# Fitting a nanobody to a DUF596 domain

How can a nanobody cover an oily surface while satisfying the charged groups around it? The site on this DUF596 domain-containing protein from Gammaproteobacteria combines hydrophobic helix faces, a strand with an accessible tryptophan, and nearby glutamates and arginines. All structures and binding effects here are inferred by computation, not measured.

Target sequence: MHPAEFSFADRREIFFWALTRLLKEGRIKLAKHGKFLEGSVDEQVERFRQAFPKTEEEMEDGIWFFDESCPGGAVWVLEDGSLEWT

Starting nanobody: QVQLQQSGGGLVQAGGSLRLSCAASGRTFSIIAVGWFRQAPGKEREFVGGILLLSGKTTYADSVRGRFTISRDDAKATVYLQMNSLKPEDTAVYYCATGLLVFISTRPENYDIWGQGTQVTVSS

Numbering is sequential along each chain and follows no antibody scheme. Substitutions are always in the binder. Each mutant is built on and compared with the baseline, the best design so far.

## 1. Ser55Asn

With Ser55Asn, the binder is predicted to bind more weakly than the baseline. Ser55 in CDR2 rests against target Met59, but the mutant has no reliable pose. The larger amide may fit poorly here. The baseline stands.

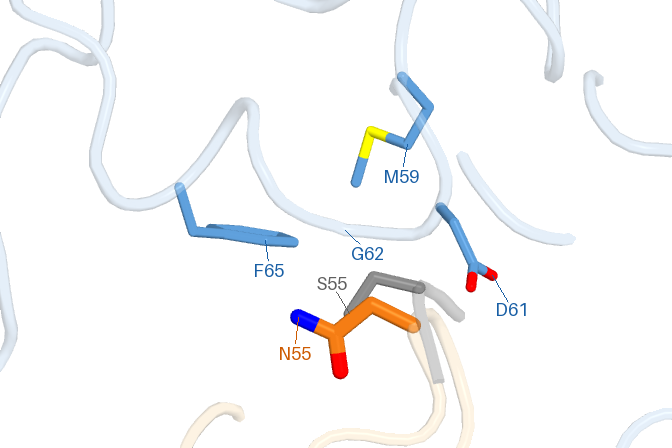
Ser55Asn near target Met59, Asp61, Gly62 and Phe65, with the old side chain gray, the new one orange and target residues blue. Each close-up shows one of several predicted models, with close polar atoms joined by dashes; the text follows the consensus of the predictions, so the two can differ.

## 2. Leu54Val

Swap in Leu54Val and the binder is expected to bind much like the baseline. This CDR2 leucine sits among target Phe8, Arg11, Phe15 and Phe52. Valine loses only Phe8, suggesting that a shorter hydrophobe covers enough of the patch. Leucine stays.

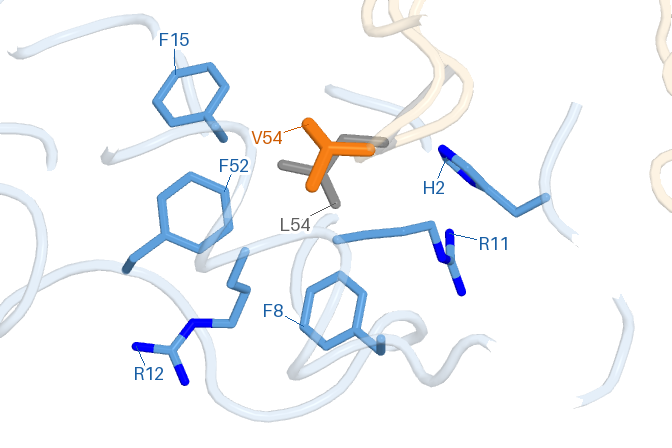
Leu54Val among target Phe8, Arg11, Phe15 and Phe52.

## 3. Arg107His

Computed for Arg107His: tighter binding to the target. Arg107 in CDR3 contacts only target Leu78. Histidine keeps that contact and hydrogen-bonds to target Glu84, so a compact polar group may suit this spot better than a long cation. Binder Glu109 also gains contacts with target Leu78 and the Glu79 backbone, despite approaching a like charge, while binder Asp74 loses its bond to the target His2 backbone. This mutant becomes the baseline.

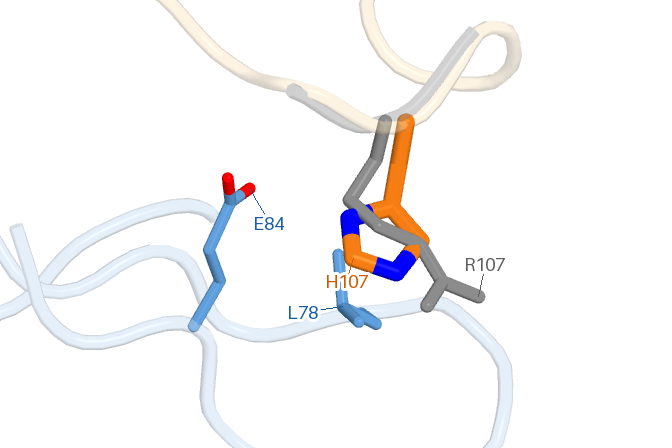
Arg107His beside target Leu78 and Glu84.

## 4. Gly56Glu

Gly56Glu leaves the modelled binder about as sticky toward the target as before. Either residue at this CDR2 position only grazes target Asp61. Binder Arg72 loses its salt bridge to the target's own Glu56, and binder Lys57 and Phe103 lose target Gly62 and Phe65, respectively, with little apparent cost. The substitution is dropped.

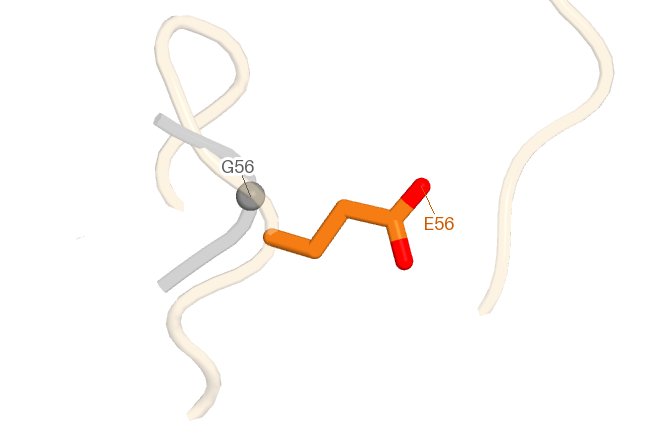
Gly56Glu, with no target residue close enough to be drawn.

## 5. Leu101Tyr, Ser105Asp and Glu109Ser

Leu101Tyr, Ser105Asp and Glu109Ser modify CDR3, and predicted affinity falls sharply. In the baseline, Leu101 and Ser105 touch target Trp76, Ser105 hydrogen-bonds to target Glu84, and Glu109 engages target Leu78 and Glu79. The mutant cannot be placed with confidence. Aspartate could repel Glu84, but the three effects are inseparable. None is kept.

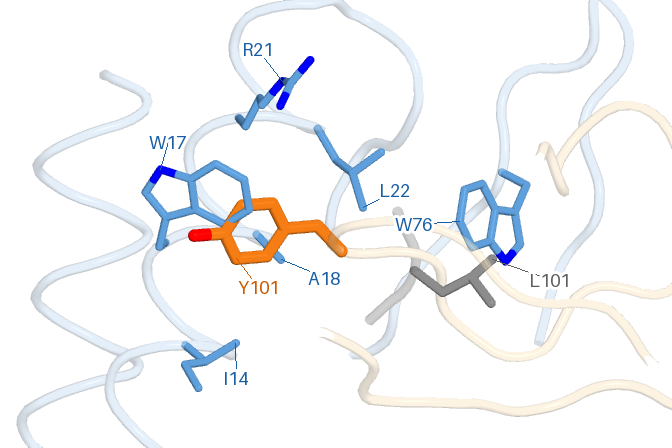
Leu101Tyr, laid onto the earlier design's pose, near target Trp17, Ala18, Leu22 and Trp76.

## 6. Asn110Leu

The calculation estimates that Asn110Leu greatly diminishes binding. Asn110 in CDR3 lies against target Trp76, and no dependable pose emerges with leucine. That contact alone does not explain the loss; perhaps the amide helps shape the loop. Asparagine stays.

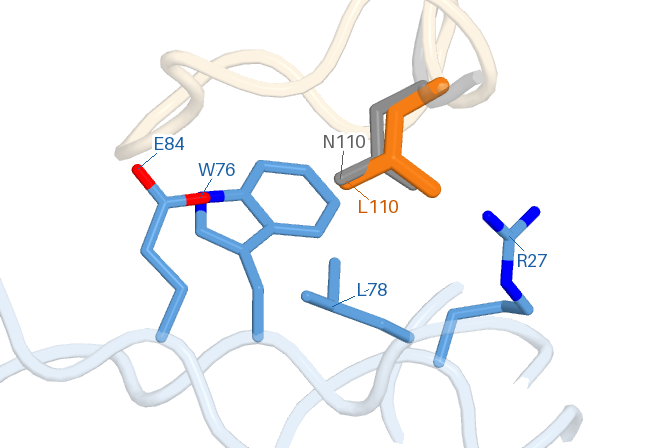
Asn110Leu, laid onto the earlier design's pose, near target Arg27, Trp76, Leu78 and Glu84.

## 7. Thr28Ile and Leu100Phe

With Thr28Ile and Leu100Phe, predicted binding is far weaker. Thr28 in CDR1 merely brushes target Met1 and Pro3, whereas Leu100 in CDR3 nestles against helix residues Trp17, Ala18, Arg21 and Leu22 of the target. The mutant's pose is uncertain. An aromatic ring may crowd that helix, though neither substitution is tested alone. Both are dropped.

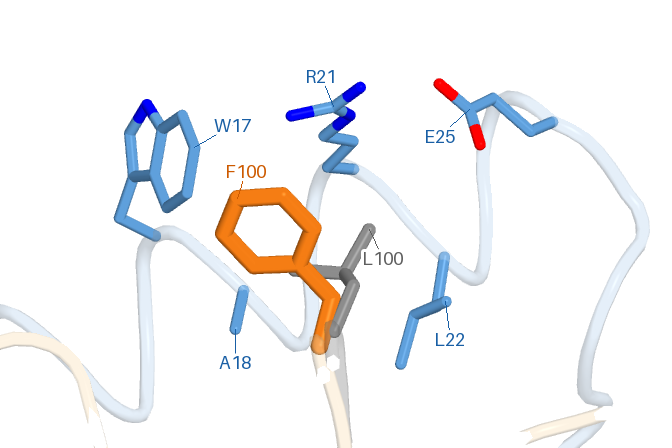
Leu100Phe beside target Trp17, Ala18, Arg21 and Leu22.

## 8. Leu52Val and Leu54Phe

Introduce Leu52Val and Leu54Phe, and expected binding stays near the baseline. In CDR2, Val52 gives up leucine's contact with target Phe65, while Phe54 trades target Phe15 for Arg12 and Met59. Binder Ser55 leaves Met59 and gains a backbone hydrogen bond to target Gly62; binder Lys57 loses Gly62, and Arg72 loses its salt bridge. Gains and losses may cancel. The baseline is unchanged.

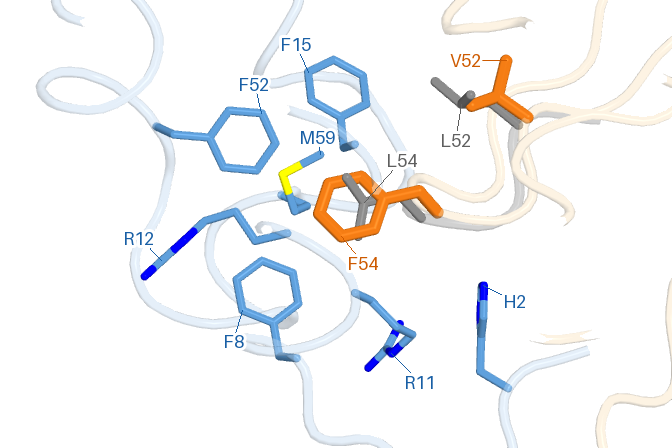
Leu54Phe and Leu52Val, with target Phe8, Arg11, Arg12, Phe15, Phe52 and Met59.

## 9. Phe29Ile and Ser55Gly

Computed for Phe29Ile with Ser55Gly: tighter binding. Ile29 in CDR1 keeps the contact with target Phe6 and adds Ile14. Gly55 gives up target Met59 and forms a backbone-to-backbone hydrogen bond with target Gly62. Given the asparagine result, position 55 may favor little bulk, but either substitution could account for the gain. Both enter the baseline.

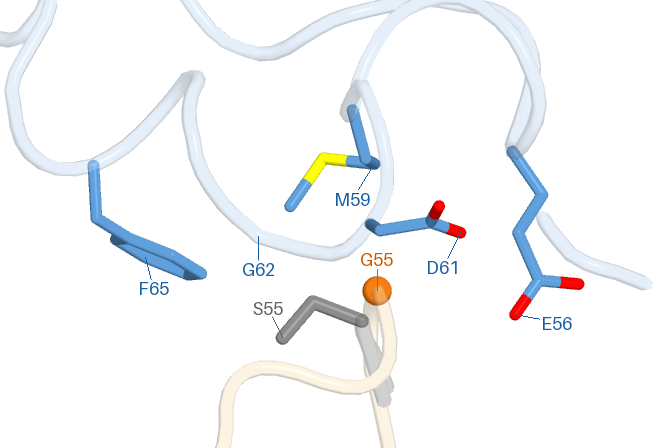
Ser55Gly near target Met59, Asp61, Gly62 and Phe65.

## 10. Leu101Val

Leu101Val makes the binder no more or less sticky in the prediction. Valine still reaches target Trp76, so a smaller aliphatic group seems sufficient. Binder Phe103 gains target Phe15 and binder Asn110 gains a backbone hydrogen bond to target Arg27, while binder Ile104 loses one to Trp76. Leucine is retained.

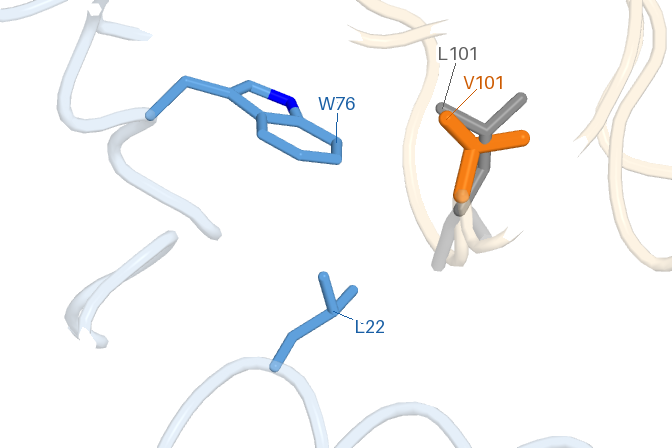
Leu101Val beside target Leu22 and Trp76.

## 11. Ile104Leu

Ile104Leu alters CDR3, and computed affinity holds steady. Both residues hydrogen-bond to target Trp76 through their backbone, which plausibly makes the choice of isomer unimportant. Elsewhere, binder Leu53 gains target His2, Asn110 bonds to target Arg27, and Leu52 loses target Phe65. Isoleucine stays.

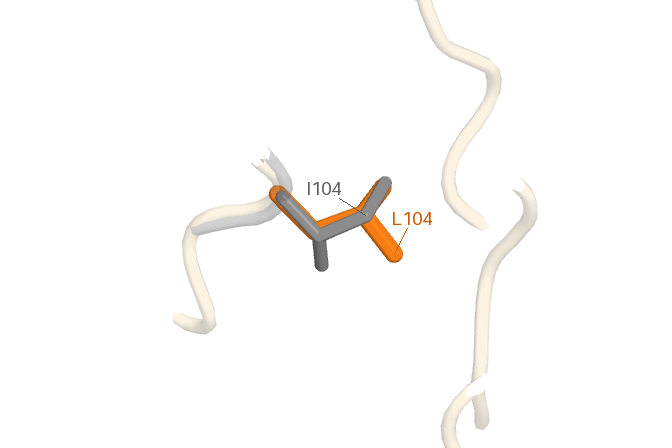
Ile104Leu, with no target residue near enough to be drawn.

## 12. Ile31Leu, Phe103Leu and Glu109Tyr

Together, Ile31Leu, Phe103Leu and Glu109Tyr are estimated to diminish binding. Leu31 in CDR1 loses steady contact with target Met1. In CDR3, Leu103 keeps target Ala74 but exchanges Phe65 and Gly73 for Trp76 and Thr86. Tyr109 still touches target Glu79 but loses Leu78 and the backbone hydrogen bond. Any of these losses might outweigh the relief of charge repulsion at Glu79. The set is discarded.

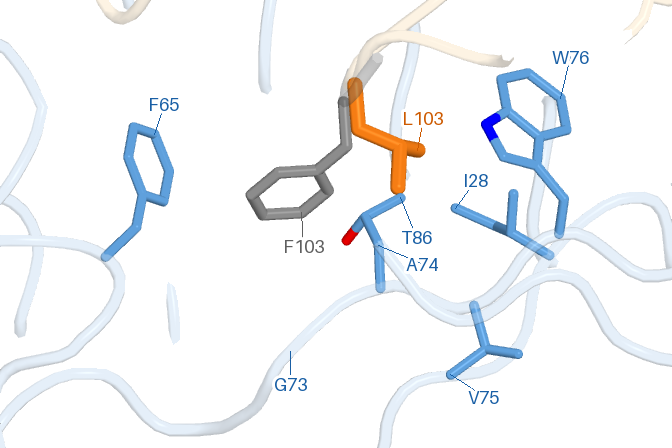
Phe103Leu among target Phe65, Gly73, Ala74, Trp76 and Thr86.

## 13. Ile32Leu, Val102Pro and His107Ser

With Ile32Leu, Val102Pro and His107Ser, the binder is predicted to bind more strongly. Leu32 in CDR1 preserves contact with target Ile14 and Phe15. Pro102 covers the same target residues as valine (Phe15, Ala18, Leu19 and Leu22) and may stiffen CDR3. Ser107 leaves target Leu78 but hydrogen-bonds to Glu84 through both backbone and side chain. Binder Phe103 also gains target Phe15 and Phe48. No single substitution can be credited, and all three join the baseline.

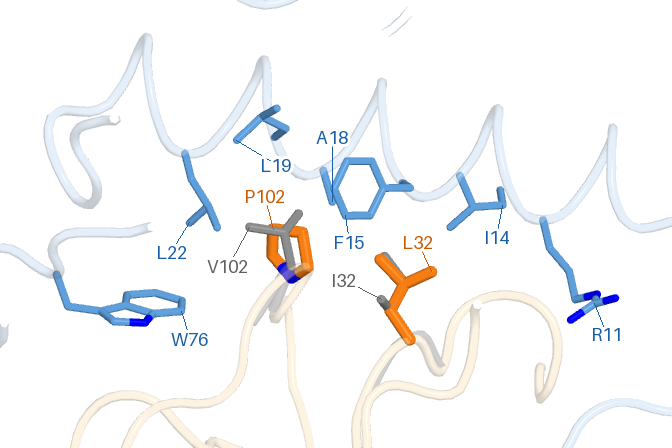
Val102Pro and Ile32Leu against target Ile14, Phe15, Ala18, Leu19 and Leu22.

## 14. Phe103Leu and Ser105Gln

Swap in Phe103Leu and Ser105Gln, and a much weaker binder is expected. Phe103 fills a pocket of target Phe15, Leu30, Phe48, Phe65 and Ala74, while Ser105 links target Trp76 and Glu84. The mutant has no trustworthy pose. Leucine may underfill the pocket, or glutamine may be too long for serine's place. Neither is kept.

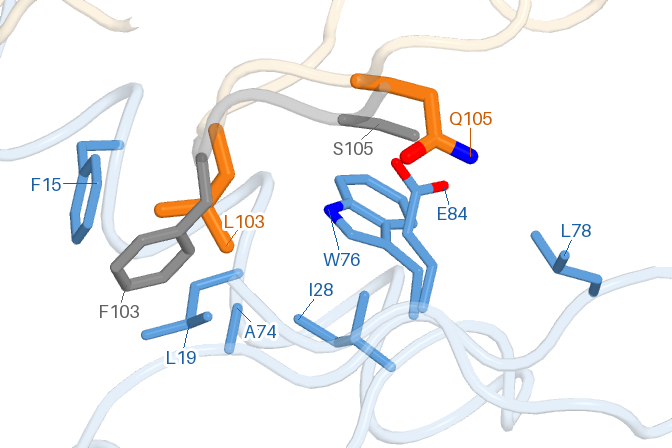
Phe103Leu and Ser105Gln near target Phe15, Ala74, Trp76 and Glu84.

## 15. Ser107Val

Computed for Ser107Val: weaker binding. Valine touches target Leu78 but loses serine's hydrogen bonds to target Glu84. Arginine likewise reaches only Leu78, whereas histidine and serine bond to Glu84, suggesting that this polar link matters more than the hydrophobic contact. Serine stays.

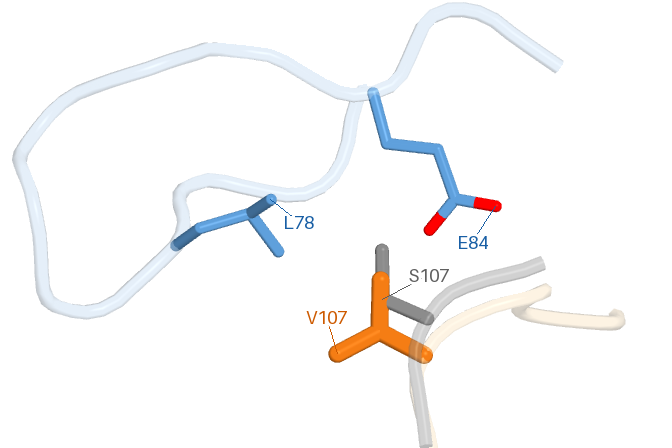
Ser107Val beside target Leu78 and Glu84.

## 16. Ser105Gly

Ser105Gly renders the modelled binder far less sticky. Glycine scarcely reaches target Trp76 and loses the hydrogen bond to target Glu84, and binder Ser107 loses its Glu84 bonds too. The Ser105 hydroxyl therefore appears to organize this stretch of CDR3, consistent with the declines in the aspartate and glutamine mutants. The baseline stands.

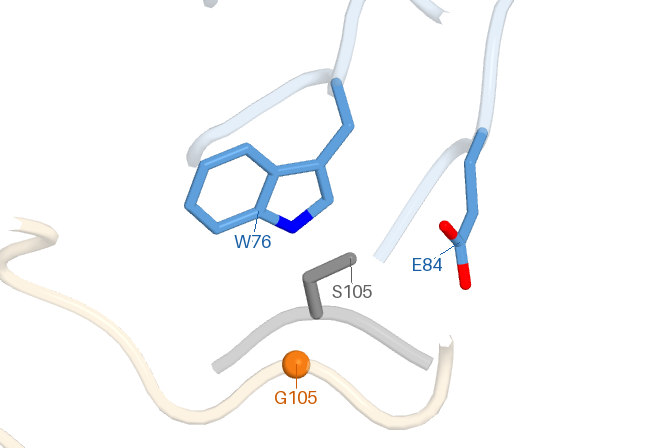
Ser105Gly beside target Trp76 and Glu84.

## 17. Ile29Leu, Leu32Tyr and Leu54Gln

Ile29Leu, Leu32Tyr and Leu54Gln go in together, and predicted affinity drops steeply. The original side chains cover target Phe6 and Ile14, Ile14 and Phe15, and the Phe8–Phe52 patch, respectively. No reliable pose remains. Tyrosine may be too bulky, or glutamine too polar where valine and phenylalanine are tolerated, but the cause is unresolved. None is carried forward.

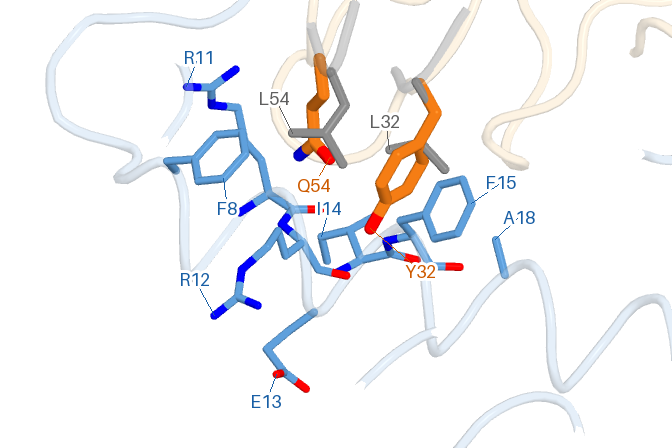
Leu54Gln and Leu32Tyr, laid onto the earlier design's pose, near target Phe8, Arg11, Ile14 and Phe15.

## The resulting design

The best design is mutant 13, carrying Phe29Ile, Ile32Leu, Ser55Gly, Val102Pro and Arg107Ser relative to the start. It is predicted to bind far better than the starting nanobody, and its interface is modelled with confidence.

Final sequence: QVQLQQSGGGLVQAGGSLRLSCAASGRTISILAVGWFRQAPGKEREFVGGILLLGGKTTYADSVRGRFTISRDDAKATVYLQMNSLKPEDTAVYYCATGLLPFISTSPENYDIWGQGTQVTVSS

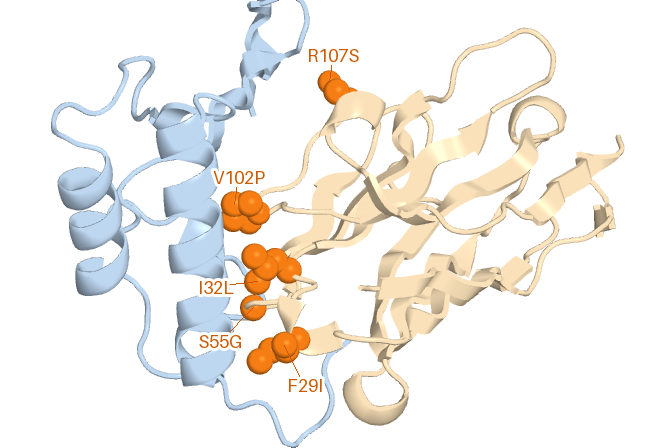
The whole final complex, with the target pale blue, the binder pale orange and side chains that differ from the start as orange spheres.

## What this target wants

The predictions favor hydrophobic coverage of the target helices: binder Ile29 and Leu32 around target Ile14, Leu100 and Pro102 around target Ala18 and Leu22, and Phe103 in the aromatic pocket. Support for these exact choices comes from combined substitutions. Position 54 accepts hydrophobes of different sizes, and positions 101 and 104 tolerate conservative aliphatic swaps. Glycine at 55 accompanies a backbone bond to target Gly62.

At the target strands, the predictions favor small hydrogen-bond donors. Binder Ser105, Thr106 and Ser107 converge on target Glu84, while Asn110 rests against target Trp76.

The clearest changes to avoid are removing the Ser105 hydroxyl, placing leucine at 110 or valine at 107, and enlarging serine to asparagine at 55. Aromatics at 32, 100 or 101, leucine at 103 and glutamine at 54 also warrant caution, though they appear only alongside other substitutions in mutants predicted to bind more weakly.